Engineer: The target is ribonuclease VapC from Alphaproteobacteria: MGSPALSLRLAGPALFDSNILIDFLSRRQEAEELILHAPGRLISVITTIEILAGTPEAAWPRARQVLSAFEELPLDDAVRDEAARIRRATRLKLPDAIILATARIHRLPLVTRNIRDFPEGSDGVILPYTLT

The starting minibinder is: DLKAIVNLFLAIVPGMANPNNEEDKKEYEEAKAEAKRILKEIEASGKSPKEKKAELLKALKELKEEFEKKLAEIKKKQ

Backbone model:
């Protein structure tokens, strides 16, 4: 009974950052429990790109199977403009600014292990577990 | 969505099987078929969406454990 992640359940739909999906693809029990029990699973198109780029093409069938369980949100005009505002106001790298913008435009919490890079520690950014 | 849960489960299970082992591959295909049968049965039930999700997650956990046991038995023969 060594899974503290079983005590963390998301209250509603969430936008998942790439590191959570990478943890899932790497068979981390924490990510498996989180994602399997999630009420709604959304990602940015940036996350899709990052997962495929970081995965050998021979492994793309499995990566695509995982991605198919998520709703992919596009980089539309509203997200683009918000990402520009975030990029100007913060030190976030462009991929992270787009991901945060996507969460804000769609009123979703952002689930990520990389909480330190997000400037506000804001109500909208969730650290679901830590890896040791 | 129950189908999404099954797709996630089926992504977990292949990583457990040695792709160069014919018995592992056979066990994976049987687990895949069983997961699809379980999904079909649960979708056809008259239970609430919450009950269906809970039942599916429980059934898939049991199937994963069963699959792991079978793989361990295969490894012992080698």
């Amino acid at each position: 009974m060594g899974s503290p992640a079983l005590s963390l359940r998301l209250a509603g739909p969430a936008l998942f950052d790439s590191n959570i999906l990478i943890d899932f693809l790497s068979r981390r029990q924490e990510a498996e429990e989180l994602i399997l029990h999630a009420p709604g699973r959304l990602i940015s198109v940036i996350t899709t790109i990052e997962i495929l780029a970081g995965t050998p093409e021979a492994a793309w069938p499995r990566a695509r199977q995982v991605l198919s369980a998520f709703e992919e949100l596009p980089l539309d005009d509203a997200v683009r403009d918000e990402a520009a505002r975030i990029r100007r106001a913060t030190r976030l790298k462009l991929p992270d600014a787009i991901i945060l913008a996507t969460a804000r435009i769609h009123r979703l919490p952002l689930v990520t292990r990389n909480i330190r890079d997000f400037p506000e520690g804001s109500d909208g950014v969730i650290l679901p577990y830590t890896l040791t | 969505d129950l189908k999404a849960i099954v797709n996630l489960f089926l992504a977990i299970v292949p990583g457990m099987a040695n792709p160069n082992n014919e018995e592992d591959k056979k066990e994976y295909e049987e687990a895949k078929a069983e997961a699809k049968r379980i999904l079909k049965e649960i979708e056809a039930s008259g239970k609430s969406p919450k009950e269906k999700k809970a039942e599916l997650l429980k059934a898939l956990k049991e199937l994963k454990e069963e699959f792991e046991k079978k793989l361990a038995e295969i490894k012992k023969k080698q």

Analyst: Every structure and outcome here is a computed prediction, with nothing measured in a lab.

Engineer: What does I5->L/A11->K do in the binder's first helix?

Analyst: It is predicted to weaken binding greatly. I5 only grazes target L36 and R41, while A11's backbone hydrogen-bonds to target R62. The variant has no reliable placement. A long, positive lysine may be unwelcome beside that arginine, though the substitutions aren't separated. The starting design remains the template.

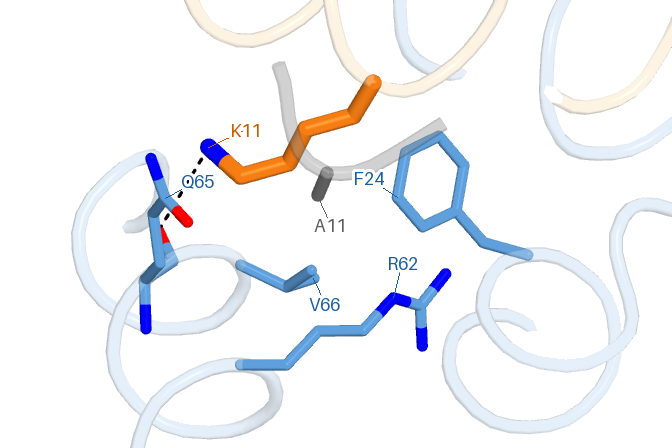
Binder A11->K near target F24, R62, Q65 and V66, with the old side chain gray, the new one orange and target residues blue. The close-ups each come from a single predicted structure, whose polar contacts are dashed; a bond that most other predictions lack is treated as absent in the text.

Engineer: And D1->F/I12->D?

Analyst: Predicted affinity falls sharply, and the binder's placement becomes uncertain. D1, at the binder's tip, only brushes target R41, but I12 in helix 1 rests against target F24, R27 and E32. Aspartate probably gives up hydrophobic packing while bringing negative charge near that glutamate.

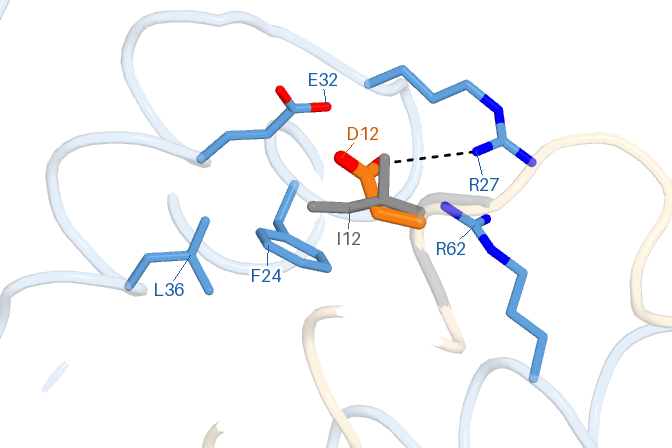
Binder I12->D with target F24, R27, E32 and L36.

Engineer: What about N7->M/P14->M/K64->E?

Analyst: The predicted effect is positive, and this becomes the template. In helix 1, M7 keeps the backbone hydrogen bond to target Q65 and adds packing against S68. M14 reaches target R62, where proline had no steady contact, and binder I12 gains target L36. In helix 3, position 64 trades one like-charge neighbor, target R27, for another, E32, so the added packing seems the likelier benefit.

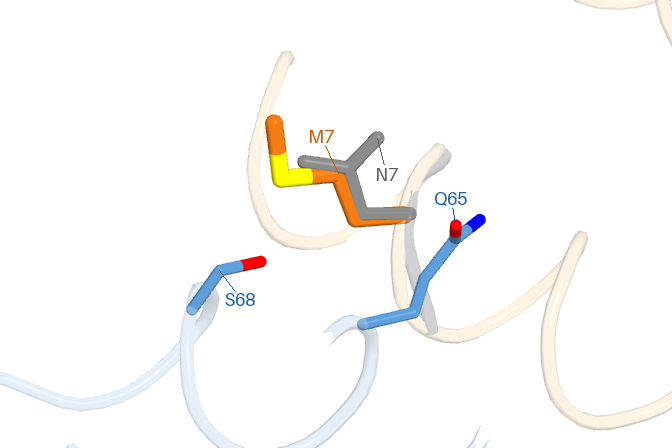
Binder N7->M beside target Q65 and S68.

Engineer: How does L8->D/A11->S fare?

Analyst: Predicted affinity drops steeply, leaving no dependable pose. L8 in helix 1 sits in a largely hydrophobic pocket of target F24, I35, L36, R41, V66 and A69, where burying a charge is probably costly. Serine's share, at the position bonded to target R62, is unknown.

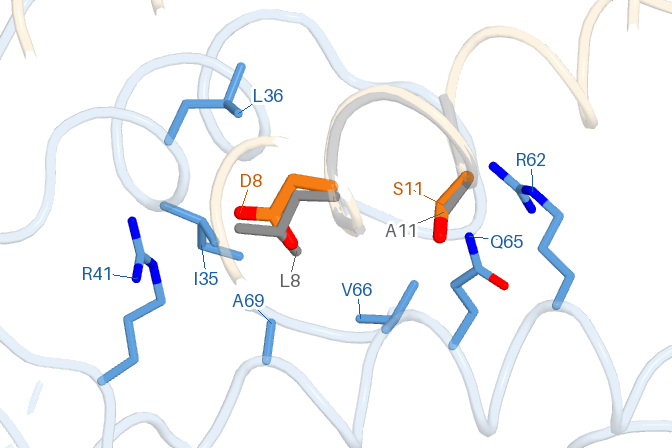
Binder L8->D/A11->S laid onto the template's pose, near target I35, L36, R62 and V66.

Engineer: What happens with I12->A/Y28->R?

Analyst: The predicted effect is strongly negative. A12 touches target R27 but gives up isoleucine's contacts with F24, E32 and L36, suggesting it is too small to cover that patch. In binder helix 2, R28 loses tyrosine's faint contact with target Q65.

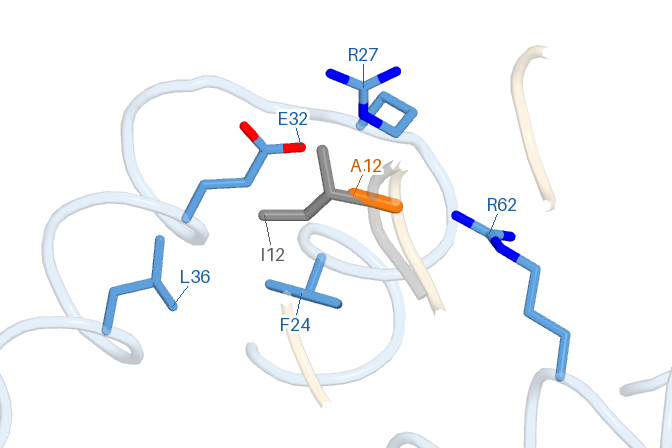
Binder I12->A with target F24, R27, E32 and L36.

Engineer: And I5->Q/M16->D/K53->M?

Analyst: This is predicted to weaken binding. Q5 gains a hydrogen bond to target L36's backbone, and binder D16 and E64 form salt bridges with target R27. However, M53 in helix 3 loses lysine's bond to target A38's backbone, binder L8 and L57 lose some packing, and D1 loses its salt bridge with target R41. The new polar contacts apparently don't compensate.

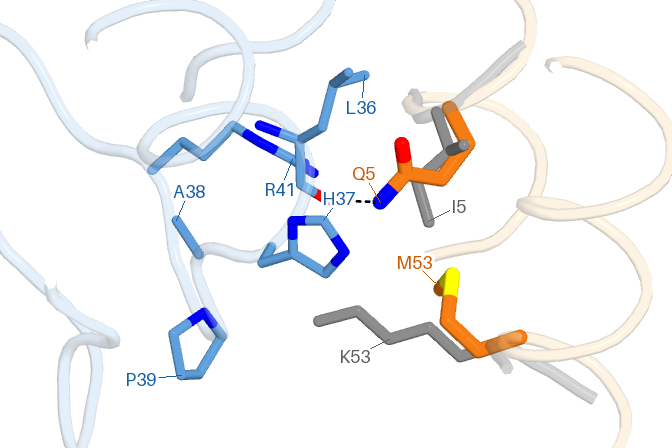
Binder K53->M and I5->Q near target L36, H37, A38 and R41.

Engineer: What comes of A11->V/G15->D?

Analyst: Predicted affinity falls. V11 presses against target R62, Q65 and V66, and D15, a helical turn along, forms a salt bridge with R62, which glycine hardly reached. Yet binder L8, I12 and M14 lose target I35, L36 and R62, respectively. The added bulk may shift the helix out of its seat.

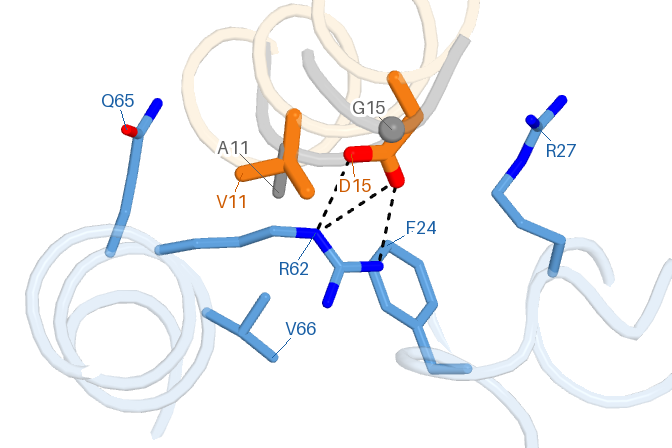
Binder A11->V/G15->D with target R27, R62, Q65 and V66.

Engineer: How about L8->M/A11->G?

Analyst: Binding is predicted to weaken greatly. G11 keeps the backbone bond to target R62, and M8 keeps the pocket contacts except V66. Binder M7, L10 and M14 gain packing, but I12 loses target L36 and D1 loses its salt bridge. Flexible methionine may fit the pocket less well than leucine, though neither substitution is isolated.

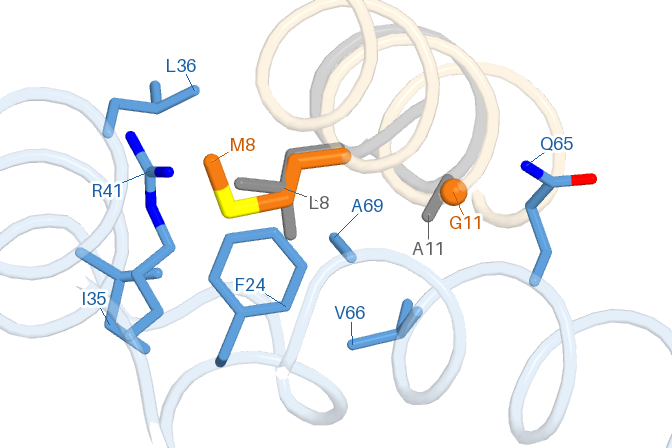
Binder L8->M/A11->G among target F24, I35, L36 and V66.

Engineer: What does L8->F/K53->R give?

Analyst: A large fall in predicted affinity. F8 reaches target F70 in place of V66, while binder A4 and I12 lose target A69 and L36, as though the ring props the helix away. R53 loses the bond to target A38's backbone and stays near positive R41. A new salt bridge from binder E64 to target R27 doesn't rescue it.

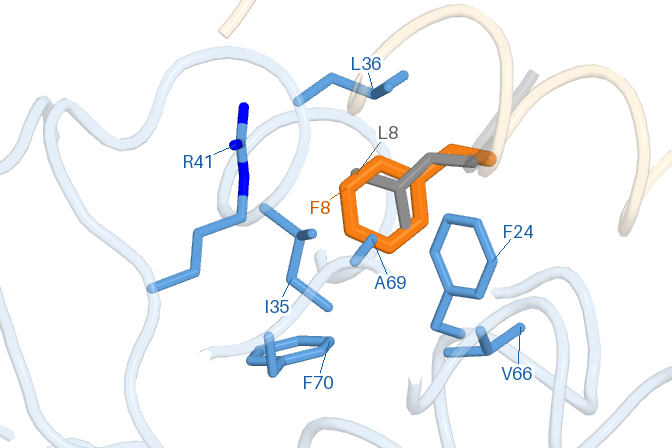
Binder L8->F among target F24, L36, V66, A69 and F70.

Engineer: And A4->V/Y28->F?

Analyst: Predicted affinity is essentially unchanged, so the template stays. V4 in helix 1 leans on target A69 as alanine does, and F28 loses only a marginal touch on target Q65. Binder D1's salt bridge and L8's contact with target V66 also go, with no evident net cost.

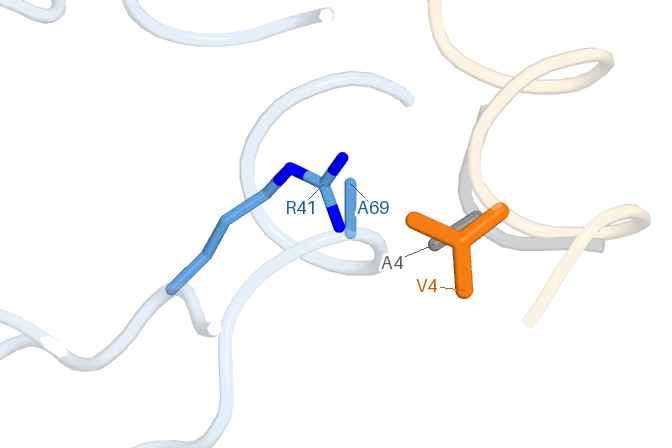
Binder A4->V beside target R41 and A69.

Engineer: What about L8->D/Y28->A/K53->S?

Analyst: The predicted effect is strongly negative, with no trustworthy pose. Aspartate again replaces the leucine in the hydrophobic pocket, and serine is probably too short for K53's bond to target A38. Binder Y28 has little contact to lose.

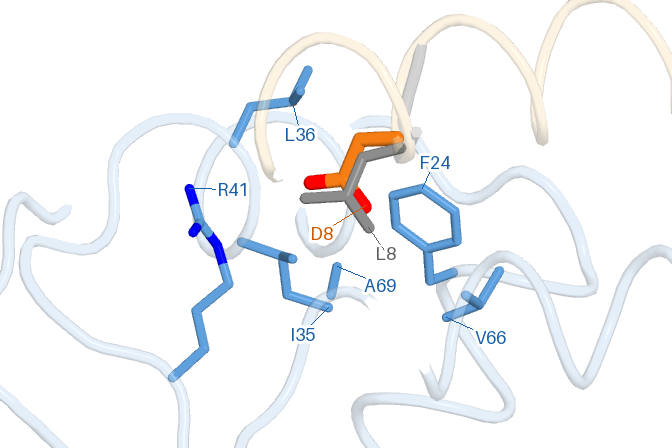
Binder L8->D laid onto the template's pose, among target F24, I35, L36 and R41.

Engineer: How does A11->G/E64->K turn out?

Analyst: It is predicted to strengthen binding and becomes the template. Restoring K64 turns a like-charge pairing with target E32 into a salt bridge. G11 retains the backbone bond to target R62 and may let the helix sit close, although binder L8 loses target V66. Either substitution could supply the gain, but glycine's presence here points toward M8 as the problem in their earlier pairing.

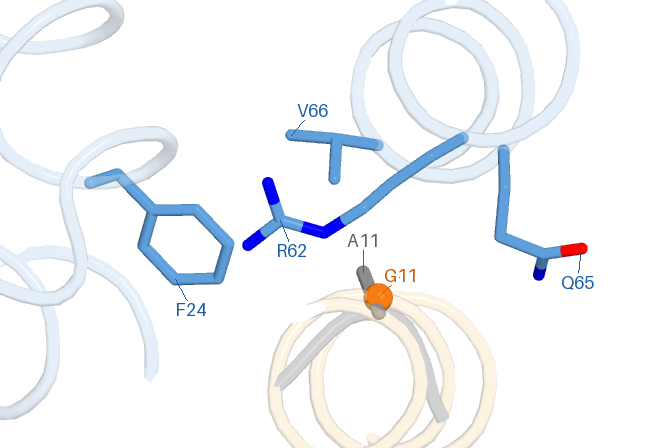
Binder A11->G with target F24, R62, Q65 and V66.

Engineer: And G11->F/M16->L/K76->A?

Analyst: Predicted affinity falls sharply. F11 contacts target F24, L25, R27, R62 and V66, and its backbone bond moves from R62 to R27. Meanwhile binder K53 loses target H37 and K64 loses its salt bridge, so the ring may tilt helix 3 away. L16 loses a slight touch on target R27, and position 76 has no steady contact either way.

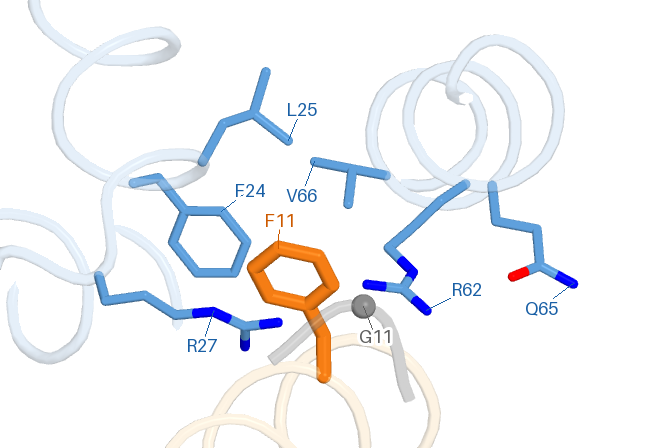
Binder G11->F among target F24, L25, R27, R62 and V66.

Engineer: What does M7->K/L10->I do?

Analyst: Predicted affinity rises, and both substitutions enter the template. K7 keeps the backbone bond to target Q65 and adds packing against S68 and A69, plausibly through its long hydrocarbon stem. I10, also in helix 1, lies against target Q65 just as leucine does, so the contacts don't reveal its contribution.

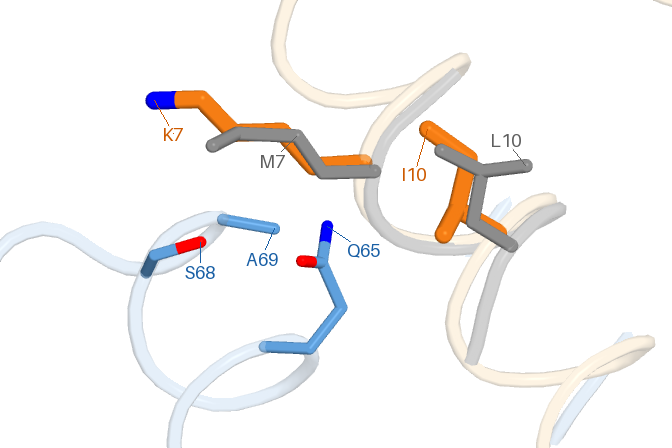
Binder M7->K/L10->I beside target Q65, S68 and A69.

Engineer: How about L8->M/L57->A/L60->F?

Analyst: This is predicted to weaken binding substantially. M8 touches the same pocket residues as leucine, so any misfit isn't apparent from contacts. In helix 3, A57 loses target L36 and only skims H37, while F60 makes no lasting contact. Binder K53 also loses its bonds to target H37 and A38, suggesting that this helix loosens.

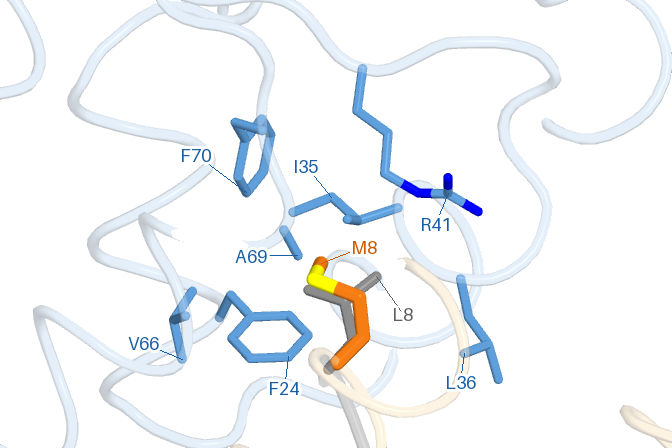
Binder L8->M among target F24, I35, L36, R41 and A69.

Engineer: And L8->V/G11->L?

Analyst: The predicted effect is negative and large. The shorter V8 no longer reaches target A69, while L11 lodges against target F24, Q65 and V66 without glycine's bond to R62. Despite new hydrogen bonds elsewhere, binder A4 and I10 lose their packing and K7 its backbone bond. Leucine at 11 may lever that stretch away.

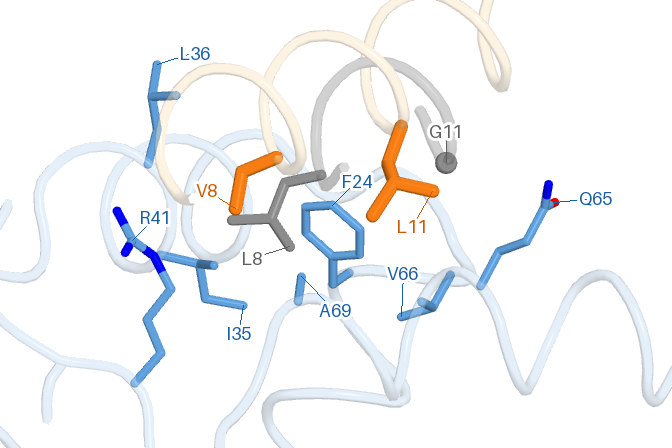
Binder L8->V/G11->L with target F24, Q65, V66 and A69.

Engineer: What happens with L57->Y/K64->R?

Analyst: Predicted binding holds about level, and the template is kept. Y57 preserves packing with target L36 and H37 and hydrogen-bonds to L36's backbone, while R64 maintains the salt bridge with target E32. Binder G15 gains a backbone bond to target R27, but K53 loses its bonds to target H37 and A38, so the changes may cancel.

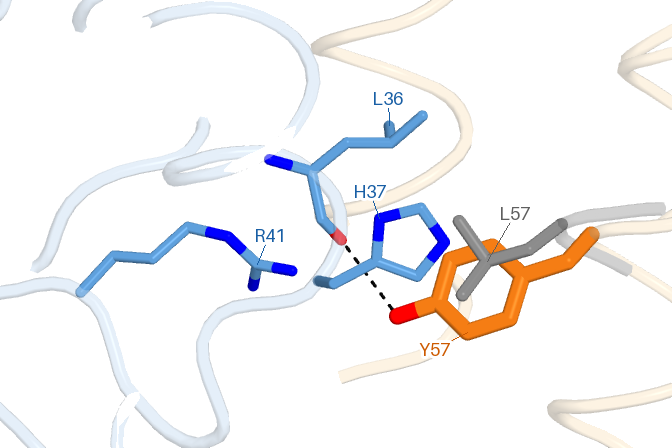
Binder L57->Y beside target L36, H37 and R41.

Engineer: What about F9->V/G15->W?

Analyst: Predicted affinity falls steeply. In helix 1, W15 lies against target R62, which glycine only grazes, and V9 brushes target L36. These contacts don't explain the loss. F9 has no steady target contact and may instead support the binder's own fold.

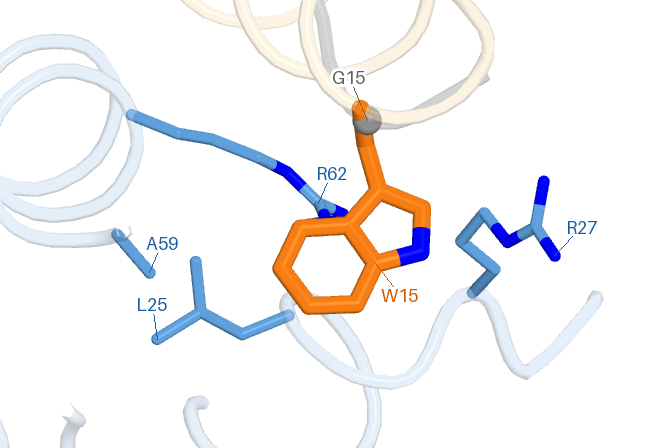
Binder G15->W with target L25, R27, A59 and R62.

Engineer: And G11->E/K64->W?

Analyst: Binding is predicted to weaken greatly, and no reliable pose emerges. Glutamate probably crowds the spot where G11 approaches target R62, and tryptophan cannot replace K64's salt bridge with target E32.

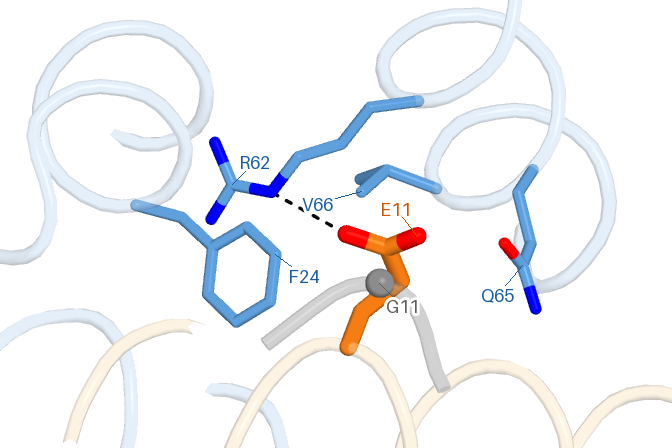
Binder G11->E with target F24, R62, Q65 and V66.

Engineer: Which design is best overall?

Analyst: The template carrying N7->K/L10->I/A11->G/P14->M, with K64 back as it began. Its modelled interface is confident, and its predicted binding is far stronger than the starting design's: DLKAIVKLFIGIVMGMANPNNEEDKKEYEEAKAEAKRILKEIEASGKSPKEKKAELLKALKELKEEFEKKLAEIKKKQ

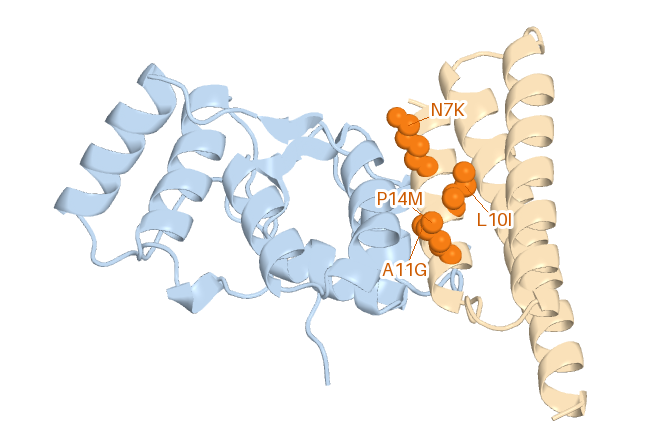
The whole final complex, with the target pale blue, the binder pale orange and side chains that differ from the start as orange spheres.

Engineer: What does this target want from a binder?

Analyst: The substitutions come in groups, so preferences at single positions are inferences. The predictions favor a hydrophobic center on binder helix 1: leucine at 8 for the pocket around target F24, I35 and L36, and isoleucine at 12 beside it. They favor glycine or alanine at 11, where the backbone meets target R62. Around these, K7, I10 and M14 offer hydrocarbon surface to the target helix spanning R62 to A69, and position 4 accepts alanine or valine.

On binder helix 3, they favor lysine at 53 to reach the backbone of target H37 and A38, leucine or tyrosine at 57 against target L36 and H37, and a positive side chain at 64 facing target E32. They disfavor aspartate at 8 or 12, reshaping L8, shrinking I12, and adding bulk at 11 or 15. New contacts tend not to help when they displace the existing packing.